# An antibody Fv against a DUF2442 protein, change by change

The target is a small bacterial protein containing a DUF2442 domain. The site lies across its beta strands and adjoining loops, where aliphatic and threonine side chains sit among charged residues.

Target sequence: MNPRVKSVVPNKDFTLTVTFTNGEIGVLDMKPYLEIGIFKELKNWSLFSTVKPFMGTVQWIHDQDLCPDTVYLESSKLNLSGLAKTPGV

Starting Fv: VH: QVQLQQSGPRLVRPSQTLSLTCAISGDSASASILVQSWIRQSPSRGLEWLGRTYPYDDGKNDYAVSVKSRITVNPDTSRNQFTLQLNSVTPEDTALYYCARALYISDDGYYIFFYWGQGTLVTVSS VL: QSALTQPASVSGSPGQSITISCTGTSSDVGYSDYVSWYQQHPDKAPKVLLYEVSLQLSGVSSRFSGSKSGNTASLTISGLQAEDQADYHCSSLTDSGLEVFGGGTKLTVL

Predicted structure:
């Protein structure tokens, strides 16, 4: 079972900084999702910034959520030996 | 990989301004998840956070109370750099100065200093 | 005069466990679980080991563990190795939203 979301911080470039239950820290790029269905309204920062941890994943105020495994697998993980900005997974 | 390279003078006279530059390679200075920070280290005070600037949030800075009246941290995203200026220095400002990029992981203001420069030992004396 | 109190030095032999304390007040270490630990080898910049009291970053050995009780956070190094000889610094977020550091602890491996 993949690690679950412990905390989430929304960023102004529409990415999420996510900490996981195993201590890993990742960055999830939400921009591709902002073109899809119920996520389109999250282009509005006031709505995007409502994100919170929920049931091992993330959820926004109008019940938009992602599969917990999707959040973990698609987040670009940070590490000690030097972090380069990566496009994800 | 992200690297921070510091530059600036090693000797500064009392009452003058200490200026240091931190150049970023392997990442953009405007990356939204990282904030640019300065930290100094001395035998008497250990590590001491001085201030930070937010490259994605125009005009926002946070400064330590101990230096707030004398410090400026400026972004220079066009050159992929950021700078420290500390005015009116005294021998008490003699320290090893580090630039660092901090990861913001909680809305409560919690940062982790993830990338560090090599350090610049600055002596303030006549 | 660091804001957080750490012992100036600690020593141990290879294979032993040692613990480094970091004591603050109810306005910092006792205020929240926003406590981090940094390792600094001689002539090198610090490197983060743990955050949020006990969370290990990827690539940090499981021999490093963290805990907190009241106003004191602790870093424990089990199975001590020669490469663990370094300075160790704690930090805490304060109730005013700023960071403070401990004075540092020099670990000597005998």
């Amino acid at each position: 079972m993949n690690p679950r979301v412990k905390s989430v911080v929304p960023n102004k470039d529409f990415t999420l900084t996510v900490t996981f239950t195993n201590g890993e820290i990742g960055v999830l790029d939400m921009k591709p999702y902002l073109e899809i269905g119920i996520f389109k309204e999250l282009k509005n920062w006031s709505l995007f910034s409502t994100v919170k941890p929920f049931m091992g994943t993330v959820q926004w105020i109008h019940d938009q959520d992602l599969c917990p495994d999707t959040v973990y697998l698609e987040s670009s993980k940070l590490n000690l030996s030097g972090l380069a900005k990566t496009p994800g997974v | 990989q992200v690297q921070l390279q510091q530059s600036g003078p090693r000797l500064v006279r009392p009452s003058q301004t200490l200026s240091l530059t931190c150049a970023i390679s392997g990442d953009s200075a405007s990356a939204s998840i990282l904030v640019q920070s300065w930290i100094r280290q001395s035998p008497s005070r250990g590590l001491e956070w001085l201030g930070r600037t937010y490259p994605y949030d125009d005009g926002k800075n946070d400064y330590a109370v101990s230096v707030k009246s004398r410090i400026t941290v400026n972004p220079d995203t066009s050159r992929n750099q950021f700078t420290l200026q500390l005015n009116s220095v005294t021998p008490e400002d003699t320290a090893l100065y580090y630039c660092a990029r901090a990861l913001y992981i909680s809305d409560d203001g919690y940062y982790i200093f993830f990338y560090w420069g090599q350090g610049t030992l600055v002596t303030v004396s006549s | 005069q660091s804001a957080l109190t750490q012992p100036a030095s600690v020593s141990g032999s290879p294979g032993q466990s040692i613990t480094i304390s970091c004591t603050g007040t109810s306005s910092d270490v006792g205020y929240s679980d926003y406590v981090s630990w940094y390792q600094q080898h001689p002539d090198k910049a610090p490197k983060v080991l743990l955050y949020e009291v006990s969370l290990q970053l990827s690539g940090v050995s499981s021999r490093f563990s963290g805990s907190k009780s009241g106003n004191t956070a602790s870093l424990t190094i089990s199975g001590l190795q020669a490469e663990d000889q370094a300075d160790y610094h704690c930090s805490s977020l304060t109730d005013s939203g700023l960071e403070v550091f401990g004075g540092g602890t020099k670990l000597t491996v005998l």

Residues are numbered sequentially along each chain, and antibody positions are labelled heavy or light. At the start, CDR-H3 meets target Val9, Ile25 and Leu78, CDR-H1 reaches target Asp13 and Val27, and the CDR-L2 region covers target Lys6, Thr19, Gly23 and Ile25.

All structures, gains, losses and neutral effects here are computed rather than measured. Each step is made on the best design so far, the incumbent, and compared with it.

## Step 1: light Glu52Asp

Light Glu52Asp, in CDR-L2, is predicted to strengthen binding and is carried forward. Both acids form a salt bridge with target Lys6, so the shorter one may simply hold its charge in place with less flexibility. Elsewhere, heavy Ile105 gains contact with target Thr19 and heavy Asp107 pairs with target Lys52, while heavy Tyr115 loses a hydrogen bond to the target backbone.

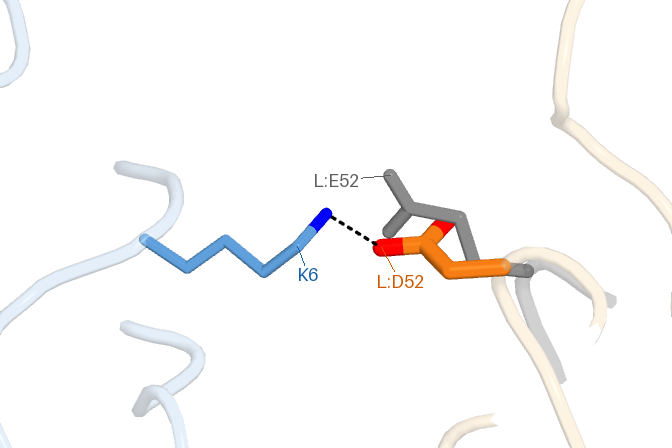
Light Glu52Asp beside target Lys6, with the old side chain gray, the new one orange and the target blue. The close-ups each come from a single predicted structure, whose polar contacts are dashed; some don't hold up in repeat predictions, and the text doesn't count them.

## Step 2: heavy Ile33Tyr

With heavy Ile33Tyr in CDR-H1, the design outperforms the incumbent in silico and replaces it. Isoleucine touches target Asn11 and Val27, whereas tyrosine keeps only Val27. Heavy Tyr56 gains contact with target Lys12, and the heavy Asp107 salt bridge disappears. The ring may fit this surface better, but the contacts alone do not explain the gain.

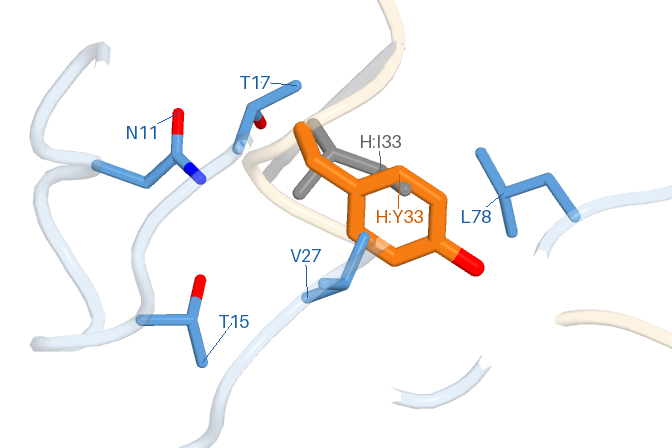
Heavy Ile33Tyr with target Asn11, Thr15, Thr17, Val27 and Leu78.

## Step 3: light Tyr51Ser

The framework change light Tyr51Ser is predicted to be severely damaging, so tyrosine stays. Its ring lies against target Thr19, Gly23 and Ile25, and it hydrogen bonds to the Gly23 backbone. Serine makes no lasting contact, presumably because it is too short. Light Ser58 picks up a backbone hydrogen bond to target Gly23, apparently a poor exchange for the ring.

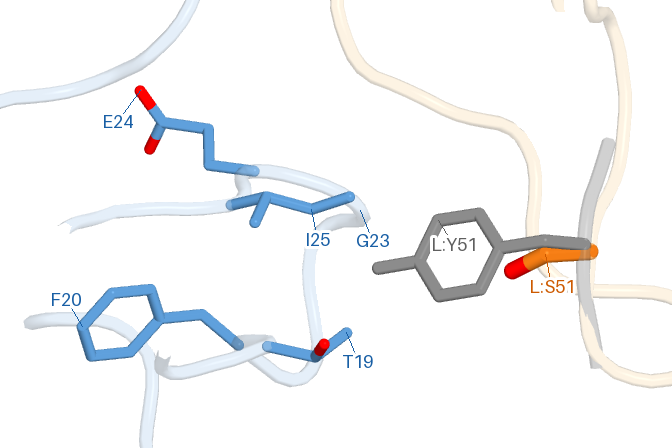
Light Tyr51Ser facing target Thr19, Gly23 and Ile25.

## Step 4: heavy Ser32Tyr

Heavy Ser32Tyr, in CDR-H1, is predicted to be tolerated without benefit, and the incumbent stands. Serine touches and hydrogen bonds to target Asp13. Tyrosine gives up the bond but rests against both target Lys12 and Asp13, so the added surface may offset the lost polar interaction.

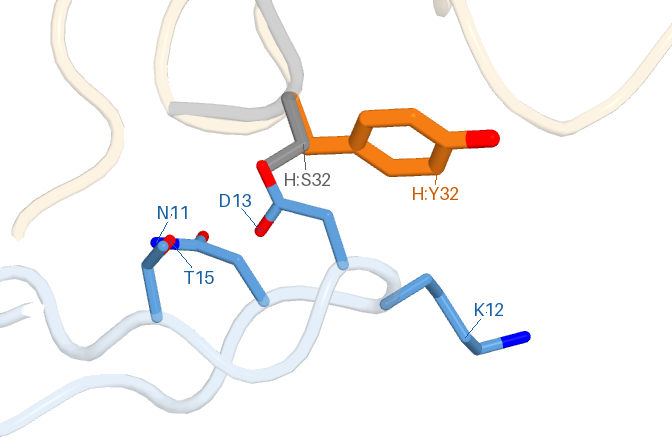
Heavy Ser32Tyr near target Lys12 and Asp13.

## Step 5: heavy Tyr33Val/Tyr56Trp/Ile105Leu and light Asp52Leu

Combining heavy Tyr33Val/Tyr56Trp/Ile105Leu with light Asp52Leu has a strongly negative predicted effect, and the set is dropped. In the incumbent, the heavy positions touch target Val27, Lys12/Asp13 and Ser7/Thr19 respectively, and light Asp52 pairs with target Lys6. The variant cannot be placed reliably on the target, so its contacts are unknown. Leucine cannot form the salt bridge, but no single change can be blamed.

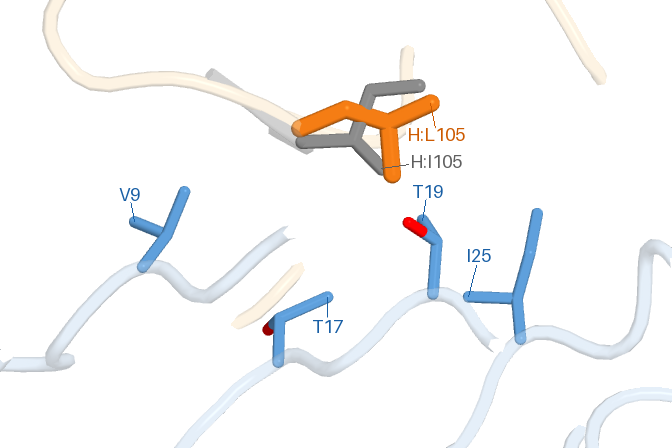
Heavy Ile105Leu with target Val9, Thr17, Thr19 and Ile25.

## Step 6: light Leu55Asn

In CDR-L2, light Leu55Asn is predicted to weaken binding greatly and is not kept. Leucine sits against target Lys6 and Gly23, while asparagine offers only a hydrogen bond to Lys6. Light Lys47 also loses touch with target Leu80. A hydrogen bond that competes with water probably cannot repay the lost nonpolar packing.

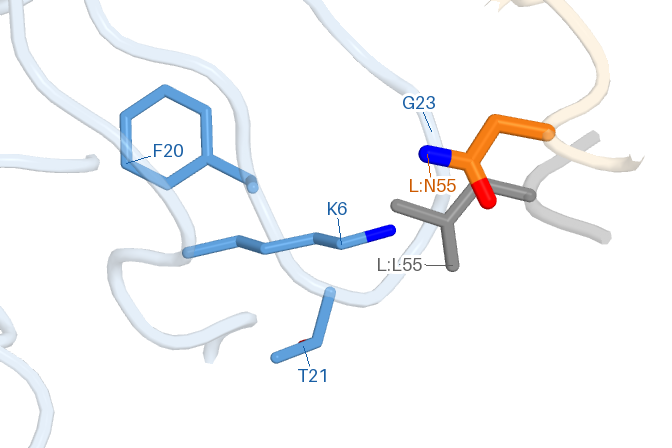
Light Leu55Asn beside target Lys6, Phe20, Thr21 and Gly23.

## Step 7: heavy Tyr33Arg

Heavy Tyr33Arg underperforms in silico, leaving tyrosine in place. Arginine still reaches target Val27, and heavy Ser32 gains hydrogen bonds to the target backbone, but packing against target Asp13 and Leu80 diminishes. A flexible, charged side chain may be a poorer partner for valine than an aromatic ring is.

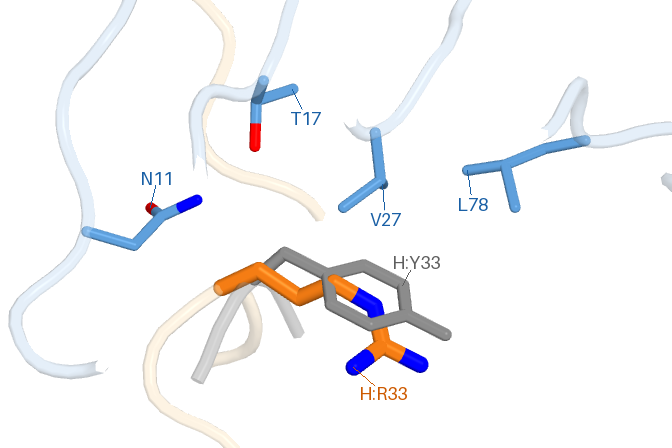
Heavy Tyr33Arg among target Asn11, Thr17, Val27 and Leu78.

## Step 8: heavy Tyr104Leu

The CDR-H3 change heavy Tyr104Leu is predicted to be advantageous and joins the incumbent. Either residue contacts target Val9, and no other contact shifts. Leucine may fit that small aliphatic side chain more snugly, though the contacts do not distinguish the two.

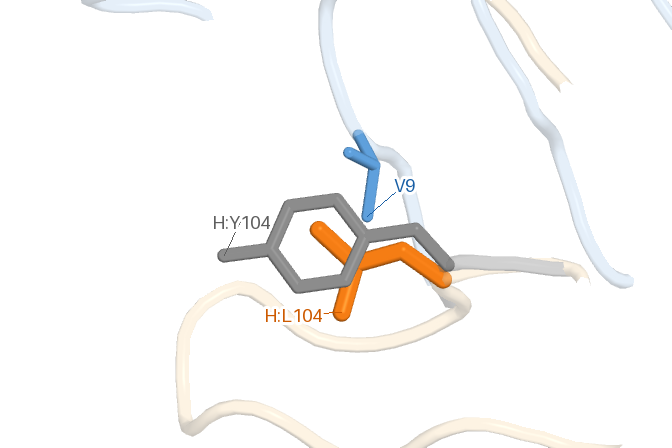
Heavy Tyr104Leu against target Val9.

## Step 9: heavy Ser32Ala

For heavy Ser32Ala the predicted effect is neutral, and serine is retained. Alanine stays against target Asp13 but loses the hydrogen bonds to its side chain and backbone. Together with the tyrosine result, this suggests those bonds contribute little overall.

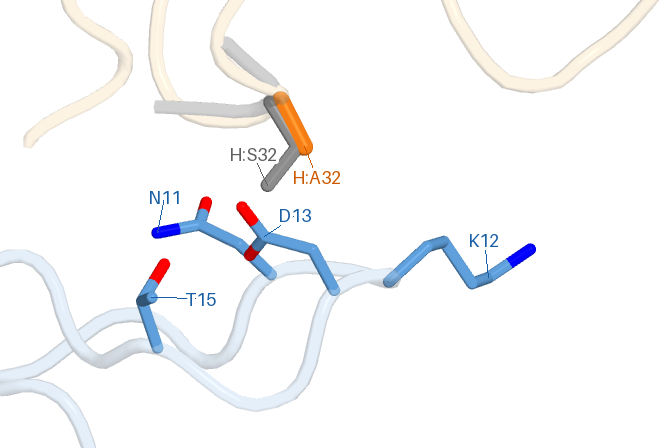
Heavy Ser32Ala near target Asn11, Lys12 and Asp13.

## Step 10: heavy Ser32Asp/Leu103Val/Leu104Thr and light Leu55Val

Heavy Ser32Asp/Leu103Val/Leu104Thr with light Leu55Val is predicted to weaken binding and is set aside. Heavy Asp32 brings a negative charge close to target Asp13. Heavy Val103 keeps target Leu78 but trades Ile25 for Thr17, heavy Thr104 only grazes target Val9, and light Val55 keeps target Gly23 but loses Lys6. Repulsion and shortened side chains are both plausible causes, and this step cannot separate them.

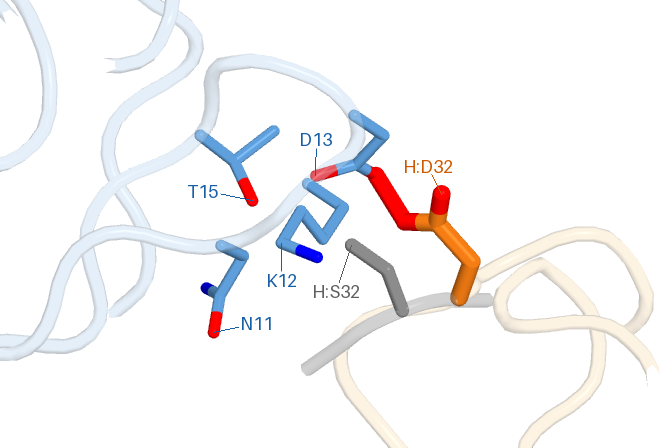
Heavy Ser32Asp beside target Lys12 and Asp13.

## Step 11: heavy Ala31Asn/Ile105Leu/Asp107Thr and light Gln56Arg

The predicted effect of heavy Ala31Asn/Ile105Leu/Asp107Thr with light Gln56Arg is positive, and all four are carried forward. In CDR-H3, heavy Leu105 preserves the backbone hydrogen bond to target Ser7 and the contact with Thr19, and now reaches Ile25 too.

The others remain peripheral. Heavy 31 has no persistent contact, heavy 107 skims target Val9 and Pro10, and light 56 brushes target Asn22 and Gly23, adding Glu24 as arginine. The extra hydrophobic contact is an attractive explanation, but Ile105Leu is never tested alone and also appears in the damaging set of step 5.

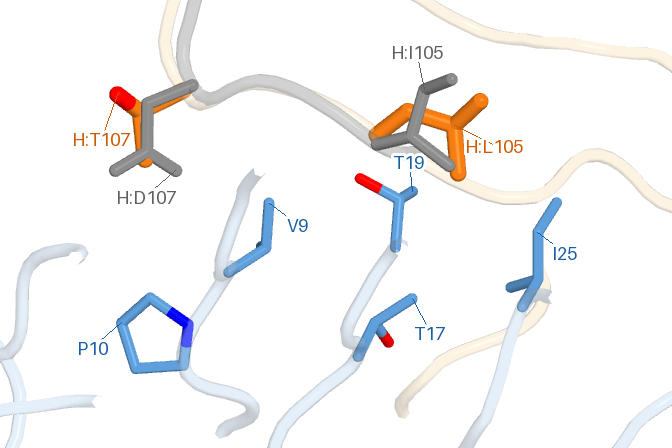
Heavy Ile105Leu/Asp107Thr with target Val9, Pro10, Thr19 and Ile25.

## Step 12: heavy Phe114Ala

Heavy Phe114Ala, in CDR-H3, performs about level with the incumbent in silico and is not adopted. Phenylalanine spans target Leu78, Asn79 and Leu80. Alanine touches only Leu80, which light Lys47 no longer contacts. For all the surface it covers, the ring appears to add little on this loop.

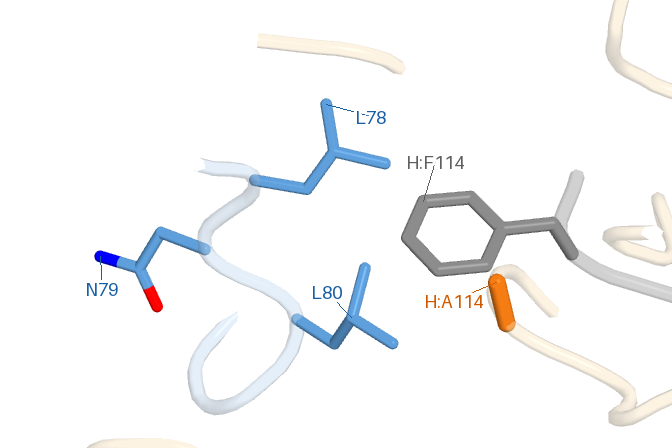
Heavy Phe114Ala alongside target Leu78, Asn79 and Leu80.

## Step 13: heavy Leu104Ile/Leu105Val/Tyr115Phe and light Leu55Ile

The variant carrying heavy Leu104Ile/Leu105Val/Tyr115Phe and light Leu55Ile underperforms by a wide margin in silico and is discarded. Heavy Ile104 scarcely reaches target Val9, heavy Val105 loses target Ile25, and light Ile55 and Tyr51 both stop packing against target Gly23. Heavy Phe115 gains target Gly82.

These changes look conservative, but each leucine becomes a beta-branched residue, which holds its bulk nearer the backbone. Lost reach may therefore add up across the site, although the individual costs are unknown.

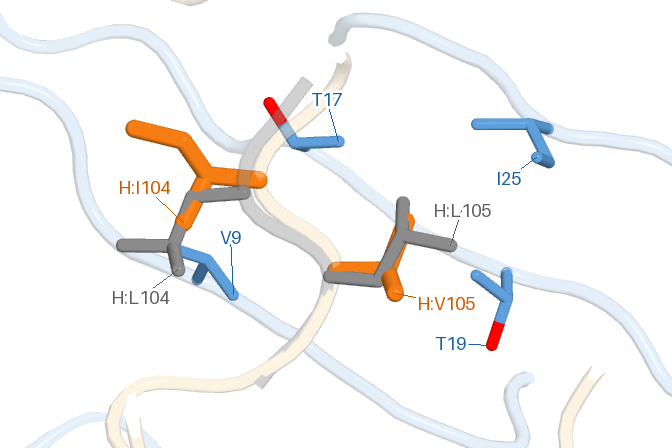
Heavy Leu104Ile/Leu105Val with target Val9, Thr17, Thr19 and Ile25.

## Step 14: light Leu57Thr

Light Leu57Thr, in CDR-L2, is predicted to be tolerated, with no gain to displace the incumbent. Leucine contacts target Ile25 and Leu80, whereas threonine merely brushes target Gly23. Elsewhere, heavy Tyr56 regains target Asp13. The loss may be cheap because other antibody residues still cover Ile25.

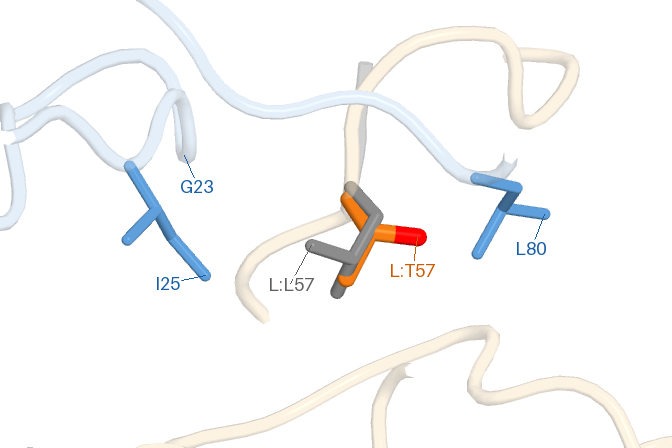
Light Leu57Thr near target Gly23, Ile25 and Leu80.

## Step 15: heavy Leu104Val

Heavy Leu104Val is predicted to be damaging, so leucine remains. Valine makes only glancing contact with target Val9 and Thr17, and neighbouring heavy Leu105 loses its backbone hydrogen bond to target Ser7. Threonine and isoleucine also fall short of Val9, while tyrosine reaches it yet trails leucine. The position seems to need both reach and a compact aliphatic tip.

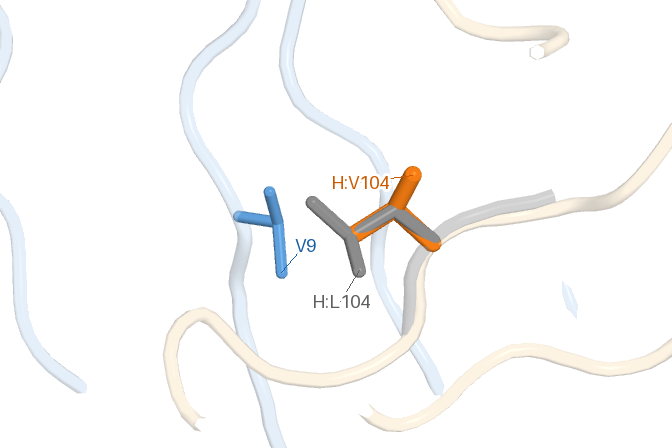
Heavy Leu104Val opposite target Val9.

## The resulting design

The best design is the one from step 11, which far outperforms the start in silico and has a confidently modelled interface. It carries heavy Ala31Asn/Ile33Tyr/Tyr104Leu/Ile105Leu/Asp107Thr and light Glu52Asp/Gln56Arg.

Final Fv: VH: QVQLQQSGPRLVRPSQTLSLTCAISGDSASNSYLVQSWIRQSPSRGLEWLGRTYPYDDGKNDYAVSVKSRITVNPDTSRNQFTLQLNSVTPEDTALYYCARALLLSTDGYYIFFYWGQGTLVTVSS VL: QSALTQPASVSGSPGQSITISCTGTSSDVGYSDYVSWYQQHPDKAPKVLLYDVSLRLSGVSSRFSGSKSGNTASLTISGLQAEDQADYHCSSLTDSGLEVFGGGTKLTVL

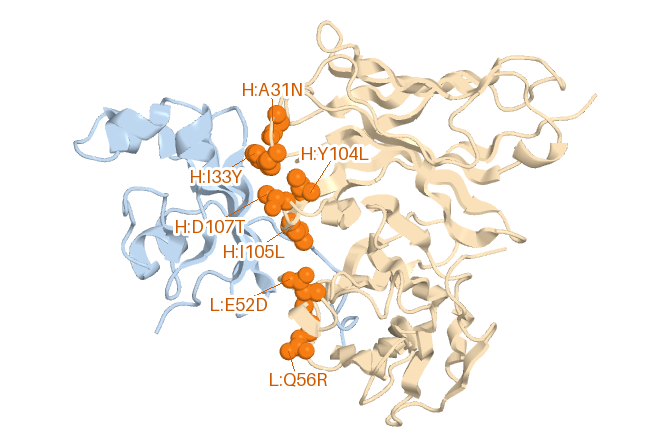
The whole final complex, with the target pale blue, the Fv pale orange and side chains that differ from the start as orange spheres.

## What this target wants from a binder

The predictions favor well-fitted nonpolar contact over the target's strands. On the light chain, that means tyrosine at 51 across target Thr19, Gly23 and Ile25, leucine at 55 against target Lys6 and Gly23, and aspartate rather than glutamate at 52 to pair with that lysine.

On the heavy chain, they favor tyrosine at 33 over target Val27 and leucine at 104 on target Val9. Leucines at heavy 103 and 105 both reach target Ile25, though their support comes only from combined changes. Heavy 32, heavy 114 and light 57 appear more forgiving.

The predictions argue against small or polar replacements at light 51 and 55, arginine at heavy 33 and valine at heavy 104. Less certainly, they disfavor beta-branched substitutes for the leucines at heavy 103, heavy 105 and light 55, and an acid beside target Asp13. In these models, a new hydrogen bond does not make up for lost packing at the centre of the site.